Mutations in an antibody Fv directed at an Asgard NrdH-redoxin

This site on NrdH-redoxin from the Asgard group presents a mixed chemical problem: hydrophobic side chains lie among acidic residues and exposed loop backbone, and covering polar groups costs them their hydrogen bonds to water. All structures and binding changes described here were computational predictions, not experimental observations.

Target sequence: MKVEVYTAPEDPNSDQLKEFLENRGVNYEEKCVVTQPELFDELVGRTGQGSVPACIVEGDIFVGFDSRVKRRLTQALDNNR

Starting Fv: VH: QVQLVQSGAEVKKPGSSVKVSCKASGGNSGFLLLSWVRQAPGQGLEWMGWIIGGSGRANYAQKFQGRVIITADESSNTAYMELNSLKSEDTAVYYCAKSEFLYDPDQGAQDFISFVIWGQGTMVTVSS VL: DIVLTQTPLSLPVSLGDQASISCRSSQSLVHSNGNNLLHWYLQKPGQSPKLLIYKASNRFSGVPDRFSGSGSGTDFTLKISRVEAEDLGVYFCSQDYSFDNYTFGAGTKLELK

This is the structural model for those sequences.
Amino acid sequence: MKVEVYTAPEDPNSDQLKEFLENRGVNYEEKCVVTQPELFDELVGRTGQGSVPACIVEGDIFVGFDSRVKRRLTQALDNNR
Amino acid sequence: QVQLVQSGAEVKKPGSSVKVSCKASGGNSGFLLLSWVRQAPGQGLEWMGWIIGGSGRANYAQKFQGRVIITADESSNTAYMELNSLKSEDTAVYYCAKSEFLYDPDQGAQDFISFVIWGQGTMVTVSS
Amino acid sequence: DIVLTQTPLSLPVSLGDQASISCRSSQSLVHSNGNNLLHWYLQKPGQSPKLLIYKASNRFSGVPDRFSGSGSGTDFTLKISRVEAEDLGVYFCSQDYSFDNYTFGAGTKLELK
């Protein structure tokens, strides 16, 4: 299962998303758009917006990390296990 | 606090070019995306294009495609807008504006919003 | 291009009045994540524009609570509950829904009667 996470430093929602994935034992590639600014162009190209965090699970796109996104993301992770 | 400081006013002849600079300074002064917007006297705002600082990729409004070149120098946190083949209708104040992440408590995201921080503007006058 | 139509173009008021400014989009500004990508700016005479409201209803830092934004999809409204002298100027709406083609409304001039 391929999981990619776009983040920014000192963003509590980015930290919470990473913690959620780690607590579920999900391996992911972190892509920080501030420390590697070329990844911002990639984020825009893939999601159509510049918002962080963004999680991509096998091509399915999840922007932000609130209770609604968490439920949708949980379903996507379970469906791809 | 991030500030955008632009180069000074210019008077140009028709058919010439102008290059306006915009330097980001103070605070965390890099930019991920910076736009150029102009305002003719007594008129509204018109987006010209943006540049992504990390990749150097620029995108232009169709009206300006072929006449505008937007560039950046990451080492100096400075962006440039060059407008070629100037006409009298290009007389305007030219602004740079920086996009920023802004918190959205309802979405649980930092949203990347255009035109949050603006430069002071650069008056370009095109007259014979 | 996404066309933003502001009404009225000129809004004469007395201080203390409530003011209401409309912005209508030629297409929906609701992104797939539910965000309305419509923002409001104030340009005071001789100054650069300043952000007031982002994503239809969120006040930017330092903006007084007499400013409020509402609306979704294609119809958006900026309200000022009690106009003060410092609120005079030109109000613009903008959209960044189309990441490759940002646009602005023509502006609404808020001015004294």

Binder residues are marked HC (heavy chain) or LC (light chain), and unmarked residues are the target's. Numbering is sequential along each chain. Initially, CDR-H3 hydrogen-bonded to the backbone of V52 and F65, hydrophobic residues surrounded F40, HC R57 formed a salt bridge with D41, and CDR-L1 engaged Q49.

The first variant combined HC I52L in CDR-H2, where isoleucine lay against D41, with HC A109M in CDR-H3, where alanine grazed N13, V52, P53 and G64. The predicted verdict was an improved binder, and both mutations were kept. Leucine additionally reached F40, while methionine met A8 and D11 and made a backbone hydrogen bond with E10. Added packing may have outweighed losses that included the bond to F65.

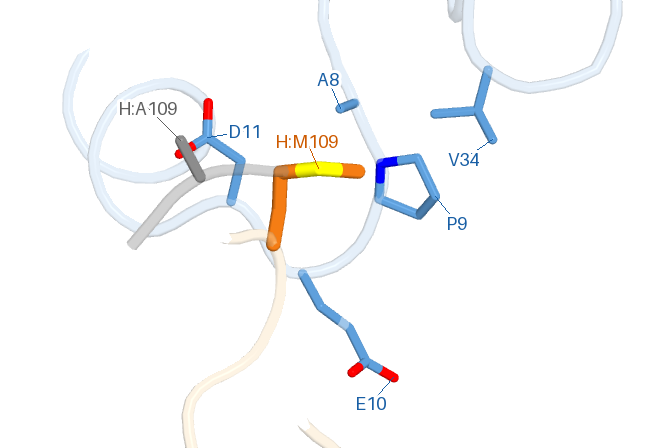
HC A109M near A8, E10 and D11, with the earlier binder overlaid on the new pose (old side chain gray, new orange, target blue). Throughout, dashed lines are the polar contacts of just the one model drawn; some don't hold up in repeat predictions, and the text doesn't count them.

HC L33F, HC F101Y and LC F99G altered, respectively, a marginal contact with F40, packing against V33, V34, F40 and V52, and packing against V44, Q49 and G50. In silico, affinity fell sharply. No reliable pose emerged, so crowding by larger side chains and loss of the light-chain ring remained only possible causes.

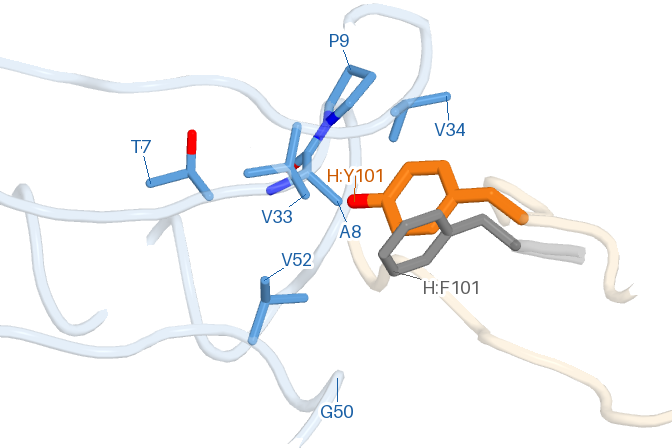
HC F101Y, overlaid on the earlier pose, near V33, V34 and V52.

HC Q110L, HC D111S and HC F112L changed consecutive CDR-H3 residues, of which only the phenylalanine then had a steady partner, F40. Modelled binding rose, and all three were retained. In a shifted pose, HC L110 lay against D11 and V52, HC S111 hydrogen-bonded to S51, and HC L112 still met F40. Backbone bonds formed with V52, G50 and F65, although HC S55 and LC H31 lost hydrogen bonds. Better backbone pairing and one less carboxylate near an acidic target plausibly helped.

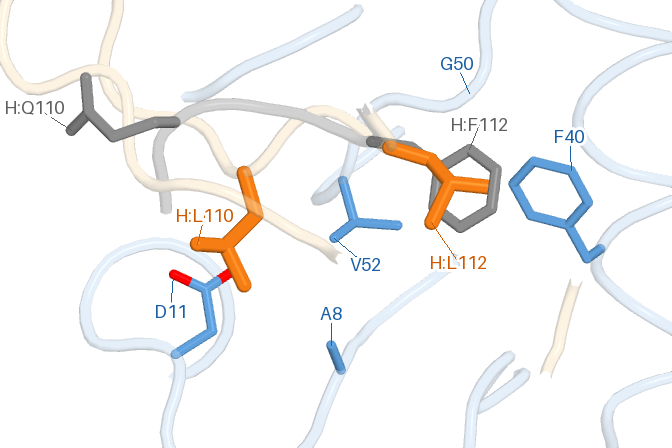
HC Q110L and HC F112L near D11, F40, G50 and V52, with the earlier binder overlaid on the new pose.

HC L32Y, HC F101V and HC G108D replaced a CDR-H1 leucine touching P37 and F40, a ring touching V33, V34 and V52, and the glycine bonded to the F65 backbone. This variant was predicted to hold the target far more loosely than the best design so far. It could not be placed with confidence, leaving the cause unresolved.

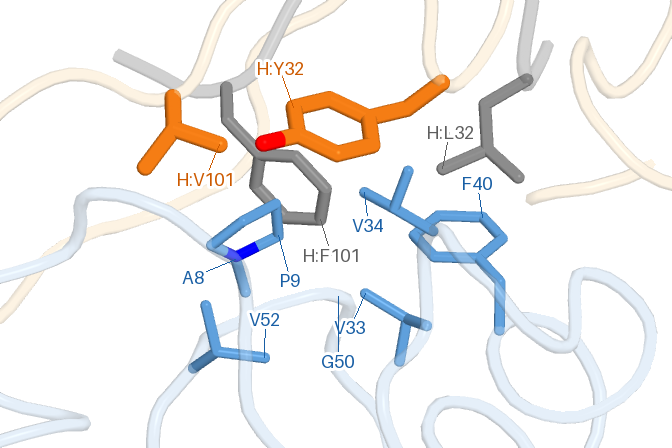
HC L32Y and HC F101V near V33, V34, F40 and V52.

HC G54L, HC L110W and LC N33Y affected a glycine skimming P37 and E38, the leucine against D11 and V52, and an asparagine bonded to Q49. The calculation suggested a probable loss of affinity. Tryptophan hydrogen-bonded to D11 and reached P12, tyrosine met I61 and V63, and HC L54 found no stable partner. These contacts perhaps failed to repay the lost Q49 bond.

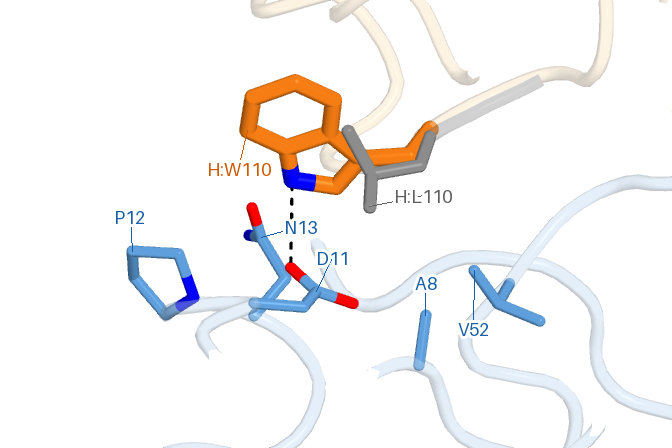
HC L110W near D11, P12 and V52.

HC L33Y, HC R57Y and HC G108N replaced residues that brushed F40, paired with D41 and bonded to F65, respectively. The computed verdict was a severely impaired binder. HC Y33 settled against F40 and HC N108 against N13 and D66, but the salt bridge and backbone bond disappeared, which likely cost more.

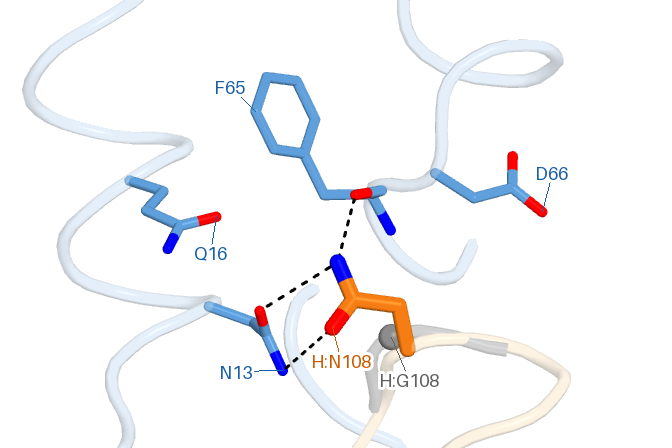
HC G108N near N13, F65 and D66.

HC F101L shrank the side chain against V33, V34 and V52, while HC G30N and LC N101H changed positions lacking steady contacts. In silico, affinity increased, and the set was carried forward. The leucine only grazed A8, V34 and G50, and the other two remained unengaged, so the contacts did not explain the gain.

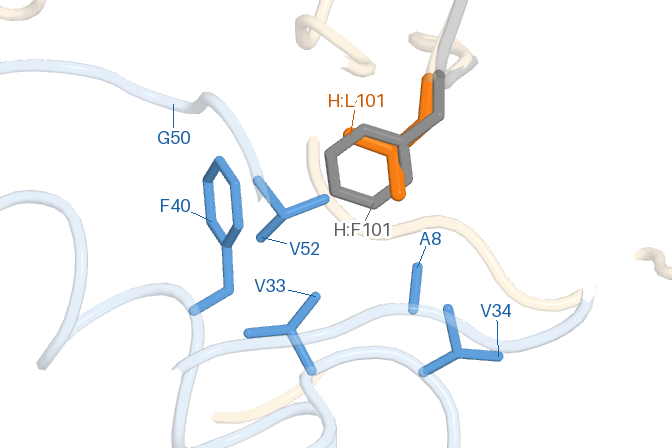
HC F101L near A8, V34, G50 and V52.

HC L101E and LC N35D placed acids at that lightly engaged leucine and at an asparagine bonded to Q49 and S51. Binding dropped steeply in the model, with no dependable pose. Burying charge among hydrophobic residues and removing a hydrogen-bond donor were both plausible penalties.

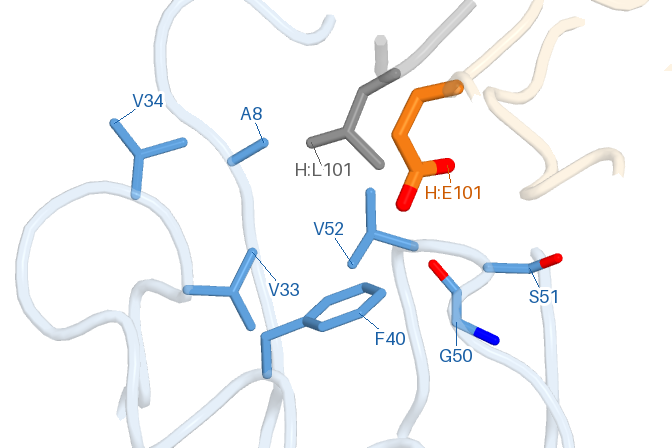
HC L101E near V33, V34, F40 and V52.

HC Y103P, HC D106E and LC D100Y replaced a tyrosine brushing N13 and two aspartates without stable partners. The variant was predicted to grip more tightly than the best design so far and replaced it. LC Y100 hydrogen-bonded to D41, LC H31 bonded to the G48 backbone, and HC L101 reached F40. These additions may have outweighed lost packing of HC L110 against V52 and LC F99 against F40.

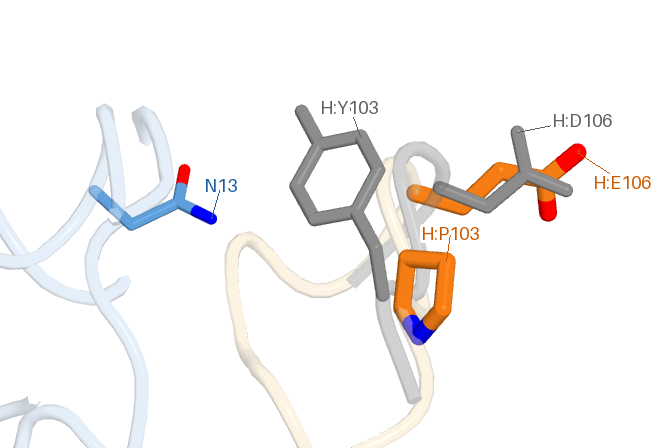
HC D106E and HC Y103P, shown with N13.

HC L52I, HC S111T and LC H31N changed a leucine loosely touching the helix around F40, the serine bonded to S51, and the histidine engaging G48 and Q49. The computed reading was probably no real difference, and the variant was not adopted. Isoleucine met P37 and E38, threonine preserved the S51 bond, and asparagine bonded to Q49, suggesting an exchange of comparable interactions.

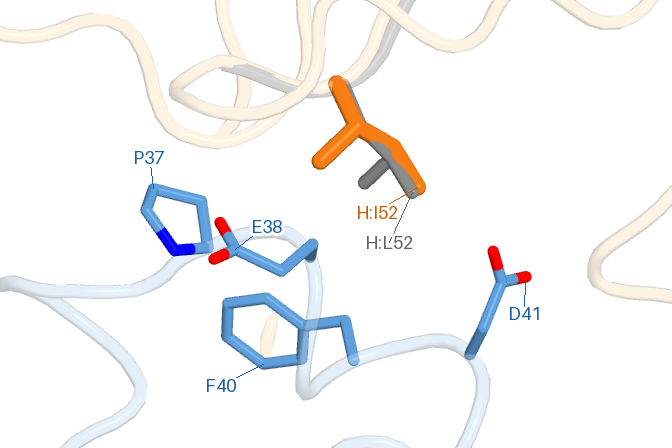
HC L52I near P37, E38, F40 and D41.

HC L32N, HC L101G and HC S111G altered the residues contacting V34 and P37, F40, and S51, respectively. The predicted verdict was a much poorer binder. No trustworthy pose was obtained, but less hydrophobic surface and a more flexible CDR-H3 could both have contributed.

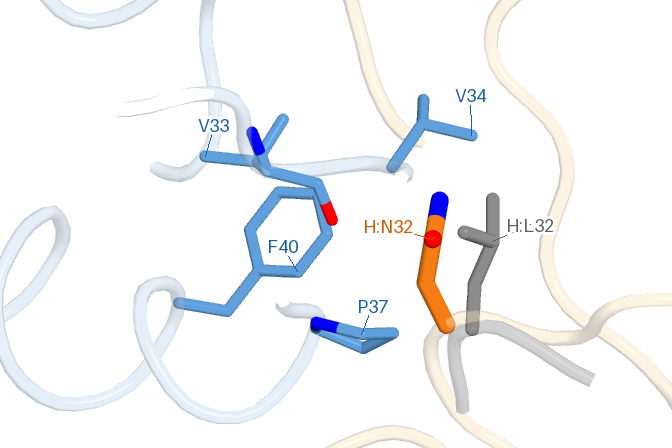
HC L32N, overlaid on the earlier pose, near V34, P37 and F40.

HC L32T and HC L101D replaced the same leucines facing V34, P37 and F40, alongside HC G108E at the glycine bonded to F65. In silico, affinity was greatly reduced. The binding geometry was uncertain, though two added carboxylates probably suited this acidic and hydrophobic surface poorly.

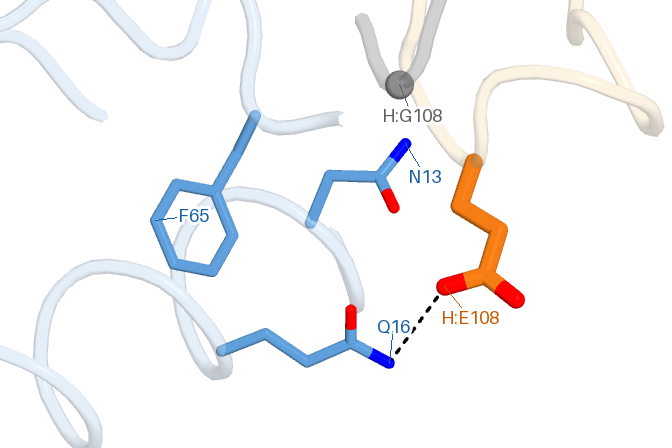
HC G108E near N13, Q16 and F65.

HC L52I and HC L101I exchanged leucines for their isomer, one skimming the target helix and the other resting against F40. Modelled binding dropped substantially. HC I52 touched D41, HC I101 had no steady contact, and LC Y100 lost its D41 bond. Because HC L52I had been tolerated in another combination, branching near the backbone at HC position 101 was the likelier cause, although it was not isolated.

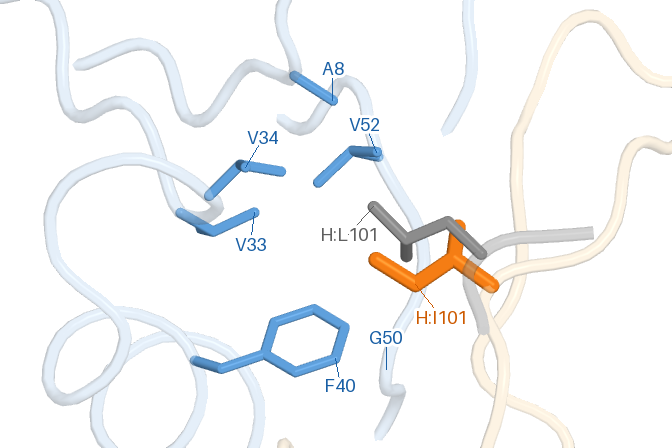
HC L101I near V33, F40 and V52.

HC L32I, HC L101W and HC M109T replaced side chains lying against V34 and P37, F40, and V63 and G64, respectively. The expected hold was looser than that of the best design so far. Tryptophan covered V33, F40 and V52, while isoleucine moved to F40 and threonine to S51. More central packing apparently did not compensate for contacts surrendered on either side.

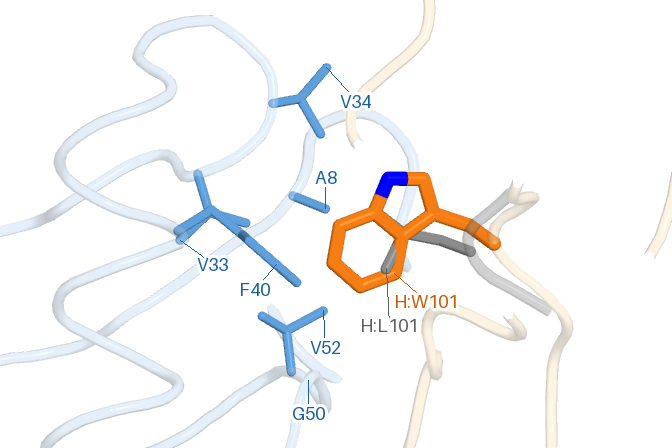
HC L101W near V33, F40 and V52.

HC G54K and HC L110E introduced charges at the glycine near P37 and E38 and the leucine contacting D11 and the V52 backbone. The prediction indicated probably no real change, and neither was kept. Lysine grazed T35, while glutamate approached the like-charged D11 yet retained the V52 bond. That backbone bond may have mattered more than the side chain.

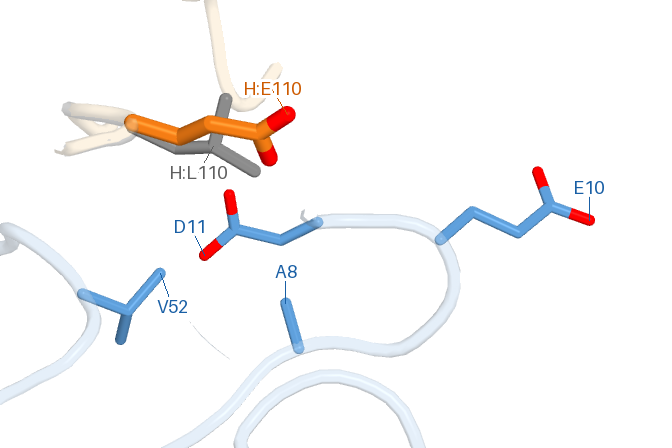
HC L110E near D11 and V52.

HC N30H, HC S111K and LC F99G changed residues that brushed V34, bonded to S51 and covered V44, respectively. The computed verdict was a greatly weakened binder. Histidine and glycine made no stable contacts, lysine only skimmed Q49 through S51, and HC L101 and LC N35 lost their interactions with F40 and Q49. Losing both the small hydroxyl and the aromatic ring may have loosened the wider interface.

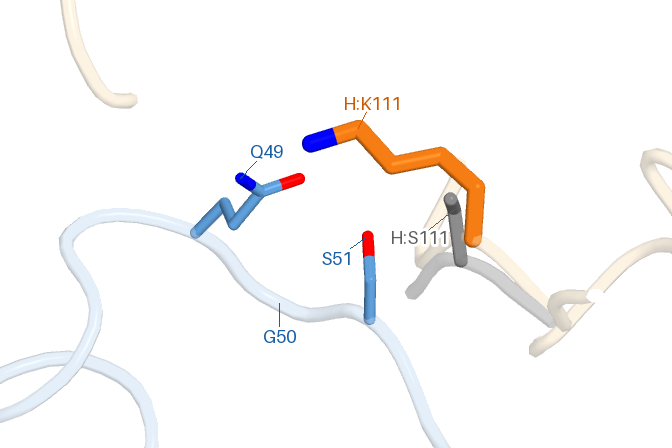
HC S111K near Q49, G50 and S51.

The best design overall carried HC G30N, HC I52L, HC F101L, HC Y103P, HC D106E, HC A109M, HC Q110L, HC D111S, HC F112L, LC D100Y and LC N101H. It had a confidently modelled interface and was predicted to bind far better than the starting Fv.

Final sequence: VH: QVQLVQSGAEVKKPGSSVKVSCKASGGNSNFLLLSWVRQAPGQGLEWMGWILGGSGRANYAQKFQGRVIITADESSNTAYMELNSLKSEDTAVYYCAKSELLPDPEQGMLSLISFVIWGQGTMVTVSS VL: DIVLTQTPLSLPVSLGDQASISCRSSQSLVHSNGNNLLHWYLQKPGQSPKLLIYKASNRFSGVPDRFSGSGSGTDFTLKISRVEAEDLGVYFCSQDYSFYHYTFGAGTKLELK

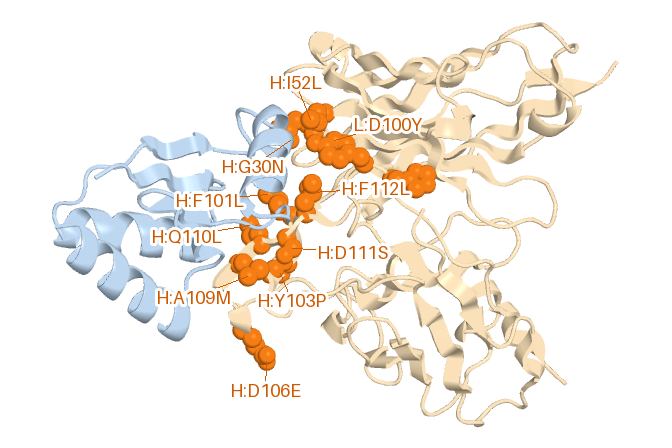
The final complex, with the target pale blue, the binder pale orange and mutated side chains as orange spheres.

Since mutations were always combined, individual preferences remained inferences. The predictions favored a CDR-H3 paired with the target's backbone, through HC G108 to F65, HC L110 to V52 and HC L112 to G50, with a small hydroxyl at HC position 111 for S51. They favored hydrophobic cover from HC L32 at V34 and P37, HC L101 and HC L112 at F40, HC M109 at V63, and LC F99 at V44. Polar partners completed the interface: HC R57 and LC Y100 for D41, and LC H31, LC N33 and LC N35 for G48 and Q49. They disfavored combinations that replaced HC L32, HC L101 or HC G108, put lysine or glycine at HC position 111, or removed the LC F99 ring or the D41 salt bridge.